# Nanobody design against a HicA family toxin

The nanobody covers an arginine-rich helix, the neighboring strands and nearby loops of its target, a type II toxin-antitoxin system HicA family toxin from Pseudomonadota. All structures and binding effects described here are computed predictions, not laboratory measurements.

Target sequence: MNGREFVRRARGYAKRTSQAFSFDARRGKGSHGVLYLGDRRTVVQHGELKPGTLRNMLRQLEIPKEDF

Starting nanobody: QVQLVESGGGLVQAGGSLRLSCTASGRTSGIDRVAWFRQAPGKEREFLATVELDDNKTYYMDSVKGRFTISRDKGKNTVYLQMDSLKPEDTAVYYCTAQHEEDDWLPYWGQGTQVTVSS

Structure prediction before any mutation:
Amino acid sequence: MNGREFVRRARGYAKRTSQAFSFDARRGKGSHGVLYLGDRRTVVQHGELKPGTLRNMLRQLEIPKEDF
Amino acid sequence: QVQLVESGGGLVQAGGSLRLSCTASGRTSGIDRVAWFRQAPGKEREFLATVELDDNKTYYMDSVKGRFTISRDKGKNTVYLQMDSLKPEDTAVYYCTAQHEEDDWLPYWGQGTQVTVSS
């Protein structure tokens, strides 16, 4: 799973749970951005996400793996 | 494809108010949310507030909740940020962003408008 796919899925989760969502990135070297879900946030890298990184990102956002 | 222009910035005394505007032009169909950010010199960009354009639901970060309000002008492709009870720490360049429903990574950014709050 890459960062773009993670952002897309996280937005879907935000819509299903009626939570605030935003993603702060800029064009150019866009190697990462900051994803906001309610009062929580995580850094999202653009490229492929290692399993440990993905697990930590879901934990930081409080997204159950089964709901992602 | 989409251009955003912020306006309404300026110099204001502490306790004062300003209303910022974010006007979109170009291929604006498919934009489904607008957000406001700010950046003070030497600091990271700060997410402030967002509005979902399909249902007008708004969300505010705690740093601005109760002081800042998003509104929209139907049919003018314009989103406003009403800023009340301004403090010197609100001094920053304010940006609006717009996200297309089909691209969740790269939002459109305006050039920014400077807000300076004097004590």
């Amino acid at each position: 799973m890459n960062g773009r796919e993670f952002v897309r899925r996280a937005r879907g989760y935000a819509k299903r749970t009626s939570q605030a969502f935003s993603f702060d990135a800029r064009r150019g070297k866009g190697s990462h951005g900051v994803l906001y879900l309610g009062d929580r946030r995580t850094v999202v890298q653009h490229g492929e996400l290692k399993p440990g990184t993905l697990r930590n990102m879901l934990r930081q956002l409080e997204i159950p793996k089964e709901d992602f | 494809q989409v251009q955003l222009v912020e306006s309404g910035g300026g110099l204001v005394q502490a306790g004062g108010s300003l209303r910022l505007s974010c006007t979109a032009s170009g291929r604006t169909s498919g934009i489904d949310r607008v957000a406001w950010f700010r950046q003070a010199p030497g600091k990271e960009r700060e997410f402030l507030a967002t509005v979902e354009l399909d249902d007008n639901k708004t969300y505010y970060m705690d740093s601005v909740k109760g002081r800042f309000t998003i509104s929209r002008d139907k049919g003018k492709n314009t989103v406003y940020l009403q800023m009340d009870s301004l403090k010197p720490e609100d001094t920053a360049v304010y940006y609006c962003t717009a996200q297309h429903e089909e691209d969740d990574w790269l939002p459109y950014w305006g050039q920014g408008t400077q807000v300076t709050v004097s004590s």

Numbering is sequential along each chain and follows no antibody scheme. Substitutions are always in the binder, and each variant is compared with the parent sequence, the best design so far.

1. Binder R33 in CDR1 lies against target F21 and the like-charged R11, while D104 in CDR3 touches target R8 and forms a salt bridge with R11. What does R33T/D104L do? It ranks better and becomes the parent sequence. T33 has no stable contact, L104 rests on target V7, R11 and F21, and binder Q99 gains a hydrogen bond to the target F23 backbone. Reduced repulsion and added nonpolar packing may both help.

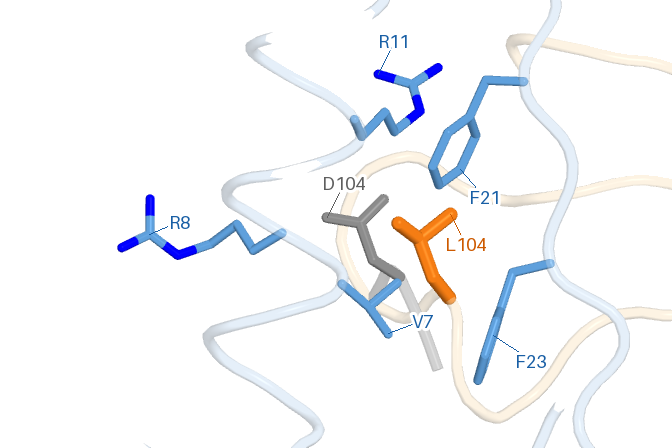
D104L is shown with the old side chain gray, the new one orange, and target V7, R8, R11, F21 and F23 blue. These views use one predicted model apiece and draw its polar contacts as dashes; the description keeps to bonds found in a majority of the models.

2. In CDR2, Y59 covers target S18, Q19 and A20, while L104 meets target V7, R11 and F21. How does Y59M/L104V fare? The result is a predicted loss. M59 gives up target S18, and V104 trades target R11 and F21 for F23. The smaller side chains may fill their sites less well, despite new polar contacts elsewhere.

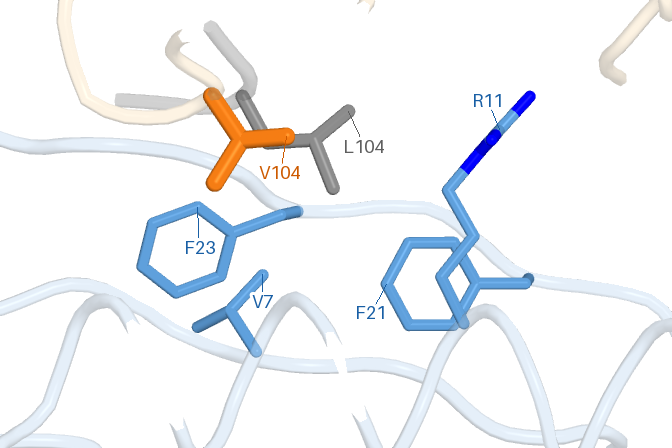
L104V is shown beside target V7, R11, F21 and F23.

3. D32 in CDR1 pairs with target R11. What if it changes along with the same two packing residues, in D32V/Y59D/L104I? This variant ranks worse. V32 touches target R11 without a salt bridge, D59 keeps only target A20, and I104 lies on target V7 and R8. Any of these changes could be responsible.

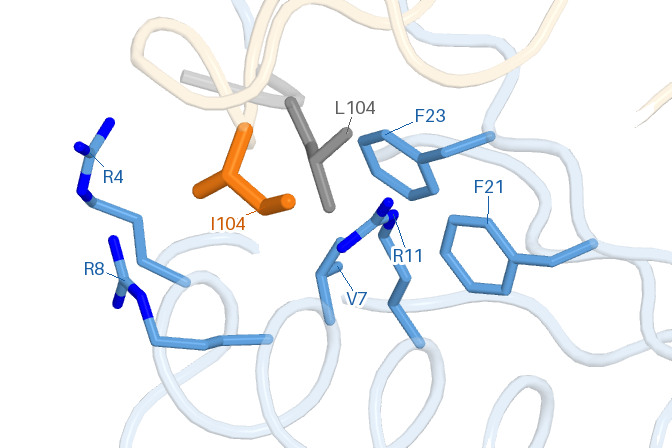
L104I is shown with target residues including V7, R8, R11 and F21.

4. D54 in CDR2 has no lasting contact with the target. Does D54S matter? The ranking is essentially unchanged, and the parent sequence stays. Serine makes no stable contact either, which probably explains the indifference.

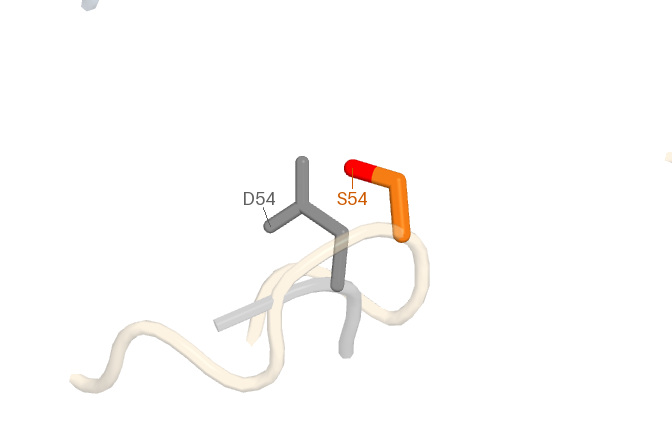
D54S is shown with no target residue near enough to draw.

5. L104 sits against target V7, R11 and F21. What happens when L104D restores the starting aspartate? It is predicted to diminish binding. The salt bridge to target R11 returns, but binder Q99 loses its hydrogen bond to target F23, and binder D103 its salt bridge to target R4. This isolates position 104 and suggests that leucine's packing is worth more here than a charge pair.

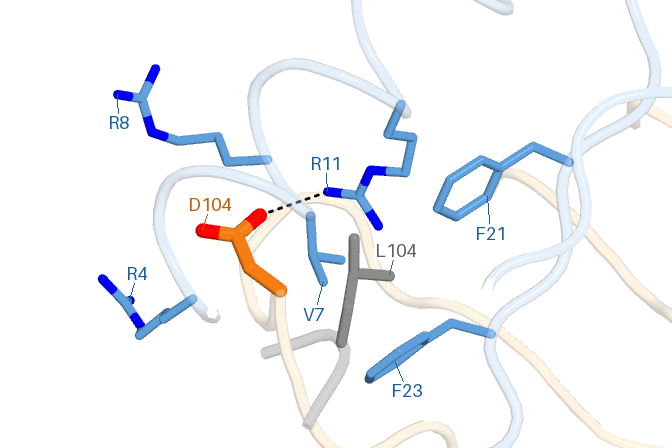
L104D is shown among target R4, V7, R8, R11, F21 and F23.

6. With Y59 on target S18, Q19 and A20, and L104 on target V7, R11 and F21, what comes of Y59H/L104I? It ranks worse. H59 no longer reaches target S18, and I104 exchanges target R11 and F21 for R8. Shape may matter even between similar side chains, though the two effects cannot be separated.

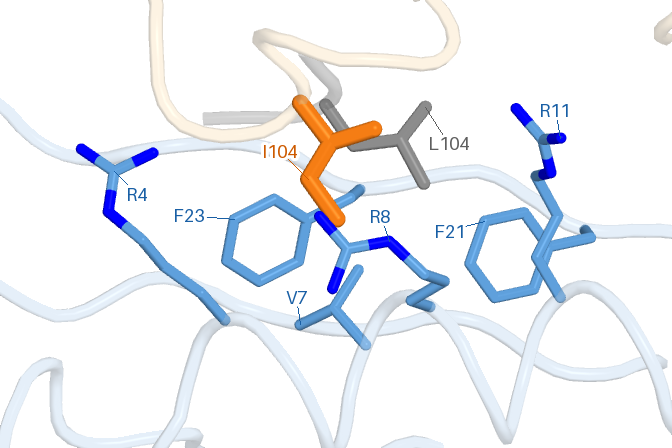
L104I appears with nearby target residues, including V7, R8, R11 and F21.

7. In CDR2, T50 grazes target A20 and F21, and E52 just reaches target K15. What is the effect of T50V/E52R? It ranks about level and is not kept. V50 settles on target A20 and R52 on target K15, while binder Y59 shifts from target S18 and Q19 to G38 and D39. The gains and losses may cancel.

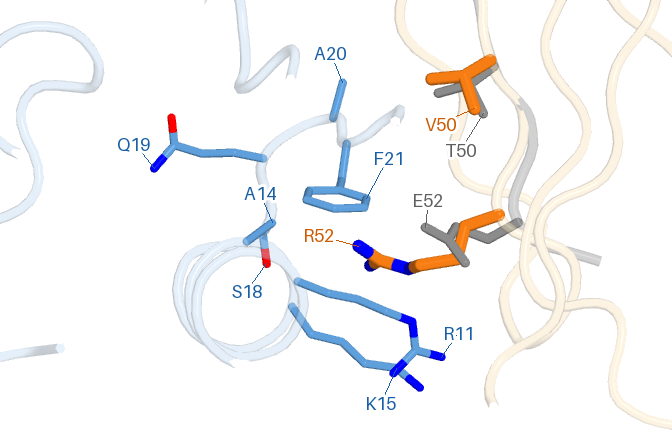
T50V/E52R is shown with target residues including R11, K15, A20 and F21.

8. A35 in CDR1 lightly touches target S22, T50 skims target A20 and F21, and L104 rests on target V7, R11 and F21. How does A35I/T50E/L104Q compare? It ranks far worse. The binder cannot be placed reliably on the target, so its new contacts are unknown and no single substitution can be blamed.

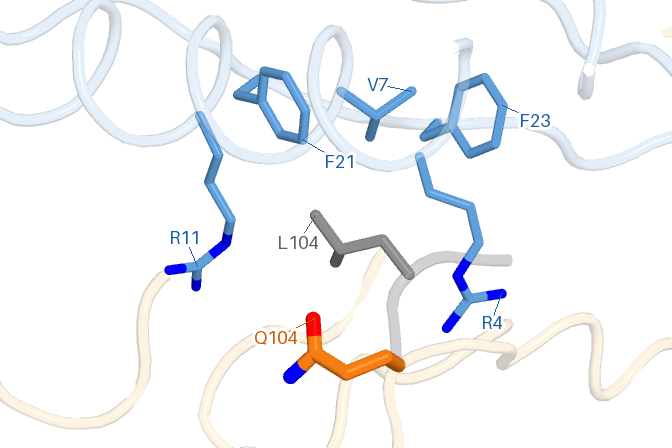
L104Q, laid onto the parent's pose, is shown near target R4, V7, R11, F21 and F23.

9. Neither E102 nor L106 in CDR3 holds a steady target contact in the parent sequence. What does E102V/L106I bring? It brings a predicted gain, and both substitutions carry forward. The new residues also lack stable contacts, and some packing on target D24 and A25 is lost elsewhere, so the contacts do not explain the result.

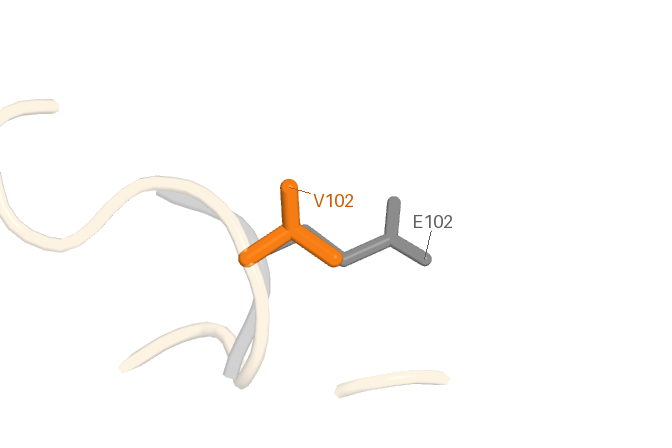
E102V is shown with no target residue close enough to include.

10. L53 in CDR2 also makes no consistent contact. Does the bulkier L53W change anything? It ranks better and joins the parent sequence. W53 does not engage the target, but neighboring binder E52 gains a salt bridge to target R11, while binder E101 loses a backbone hydrogen bond to that arginine. The benefit may be indirect, through the positioning of CDR2.

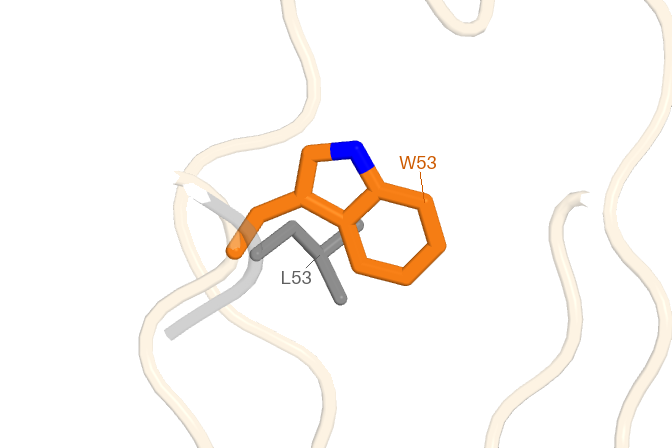
L53W is shown without target residues, as none lies close enough.

11. N56 and T58 in CDR2 have no stable target partners, and P107 in CDR3 only brushes target A25 and R27. How does N56G/T58A/P107T turn out? It is predicted to boost binding, and all three substitutions are kept. G56 and A58 still lack partners, but T107 hydrogen-bonds to the target backbone at F23 and A25. Binder D32 adds a salt bridge to target K15, while L104 leaves target V7. Threonine can donate hydrogen bonds where proline cannot, a plausible cause that this variant does not isolate.

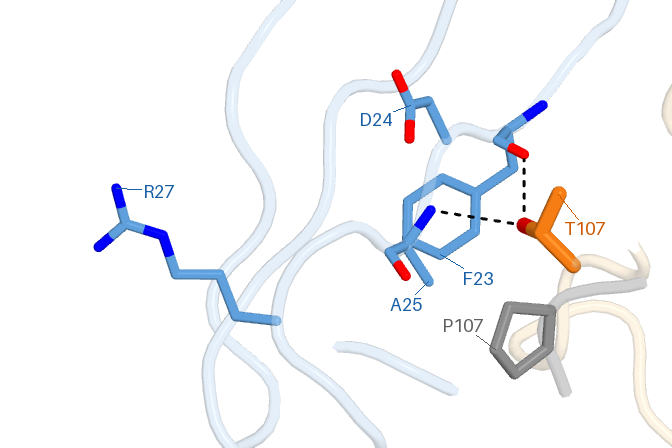
P107T is shown beside target F23, D24, A25 and R27.

12. W105 in CDR3 nestles among target G3, R4, V7, F23, H32, V44, Q45 and H46, and Y59 still covers target S18 to A20. What follows from Y59M/W105F? A predicted loss follows. F105 lets go of target H32, V44 and Q45, and M59 of target S18. The smaller ring probably underfills the pocket, although methionine may share the blame.

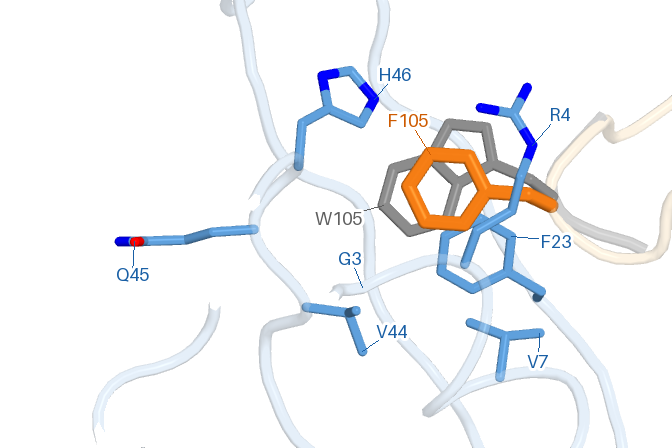
W105F is shown among target G3, R4, V7, F23, V44, Q45 and H46.

13. D54 in CDR2 and H100 in CDR3 both lack persistent target contacts. Where does D54S/H100L rank? It ranks about the same, so the parent sequence stands. Neither new residue engages the target. Binder D32 loses target K15 and binder Q99 loses its packing on target F23, apparently at little cost.

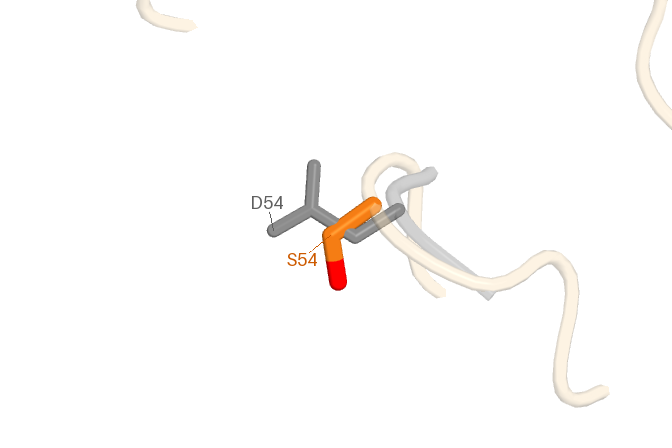
D54S appears with no target residue within drawing range.

14. D103 forms a salt bridge with target R4, and L104 now leans on target R11. What does D103H/L104S do? It produces a large predicted loss. H103 has no stable contact, while S104 hydrogen-bonds to the target R4 backbone and touches V7 and R8. That bond seems a poor exchange for a charge pair and a larger nonpolar side chain.

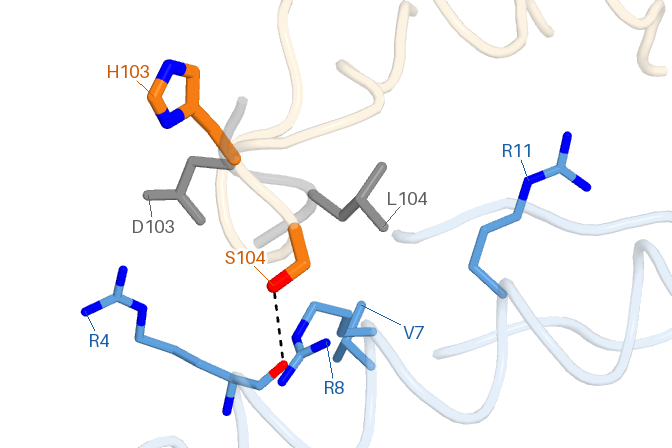
D103H/L104S is shown with target R4, V7, R8 and R11.

15. E52 now pairs with target R11. How does E52I fare? It ranks far worse. I52 makes no lasting contact, binder D32 loses target K15, and binder T107 loses its bonds to the target backbone. The glutamate appears to support the wider interface in this parent. Its replacement in variant 7 may have been tolerated because that parent lacked the salt bridge.

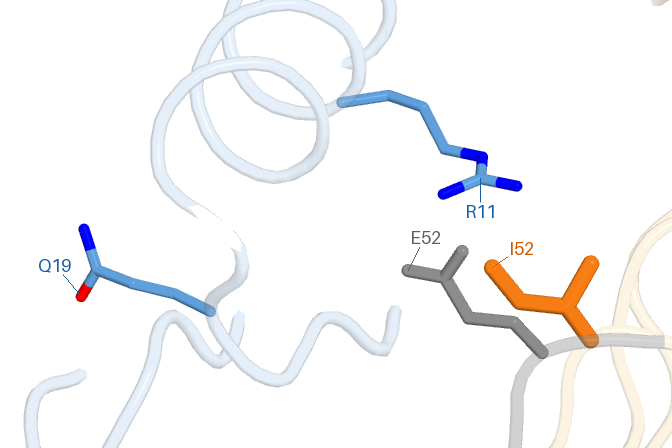
E52I is shown near target R11 and Q19.

16. A35 makes only glancing contact with target S22. What is the result of A35V? It is predicted to diminish binding sharply. V35 presses on target S22, but binder T107 loses its hydrogen bonds to target F23 and A25, even as other contacts form. The added bulk may nudge the binder out of alignment, which would also fit the outcome of variant 8.

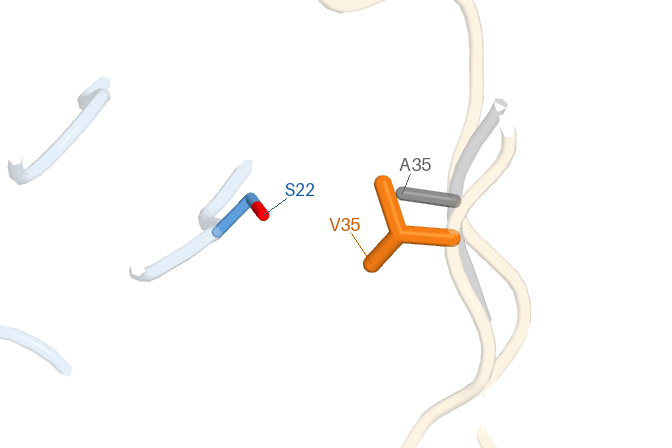
A35V is shown next to target S22.

17. D32 forms salt bridges with target R11 and K15, and Y59 lies over target S18, Q19 and A20. What happens with D32P/Y59R? The variant ranks far worse. R59 keeps those contacts and adds a hydrogen bond to the target S18 backbone, but P32 scarcely reaches target R11, and binder E52 loses its bridge to that residue. Lost charge pairing is a likely cause, though neither substitution is tested alone.

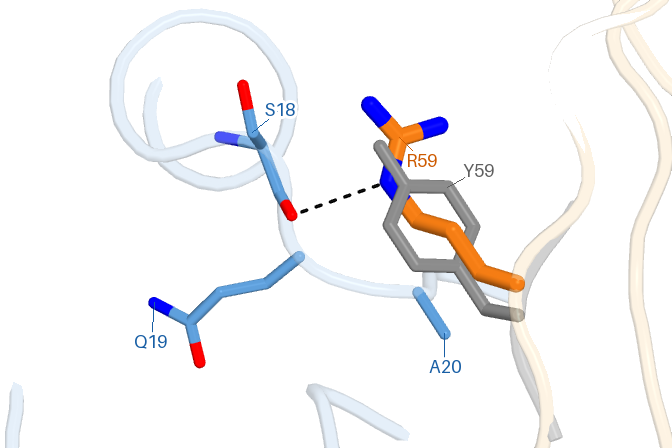
Y59R is shown with target S18, Q19 and A20.

The best design is variant 11, which carries R33T/L53W/N56G/T58A/E102V/D104L/L106I/P107T. It ranks far better than the start, and its interface is predicted with confidence.

Final nanobody: QVQLVESGGGLVQAGGSLRLSCTASGRTSGIDTVAWFRQAPGKEREFLATVEWDDGKAYYMDSVKGRFTISRDKGKNTVYLQMDSLKPEDTAVYYCTAQHEVDLWITYWGQGTQVTVSS

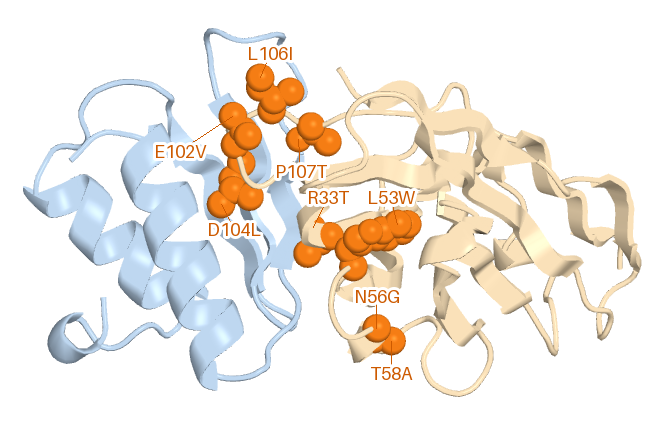
The final complex shows the target in pale blue and the binder in pale orange, with side chains that differ from the start as orange spheres.

Against this target, the predictions favor acidic side chains facing the basic helix: binder D32 with target R11 and K15, E52 with target R11, and D103 with target R4. Position 104 prefers leucine, even though aspartate can form a salt bridge there. Beside it, the large ring of W105 fills the pocket lined by target V7, F23, H32 and V44.

Along the strands and loops, they favor a small alanine at binder position 35, threonine at 107 to bond with the target backbone, and tyrosine at 59, though the last two are tested only in combinations. Framework residues F37, R45, F47 and W109, never varied, complete the modelled interface around target S22, D24 and Y36. The predictions argue against adding bulk at binder position 35, removing the paired acids, shrinking W105, or placing polar or beta-branched side chains at 104.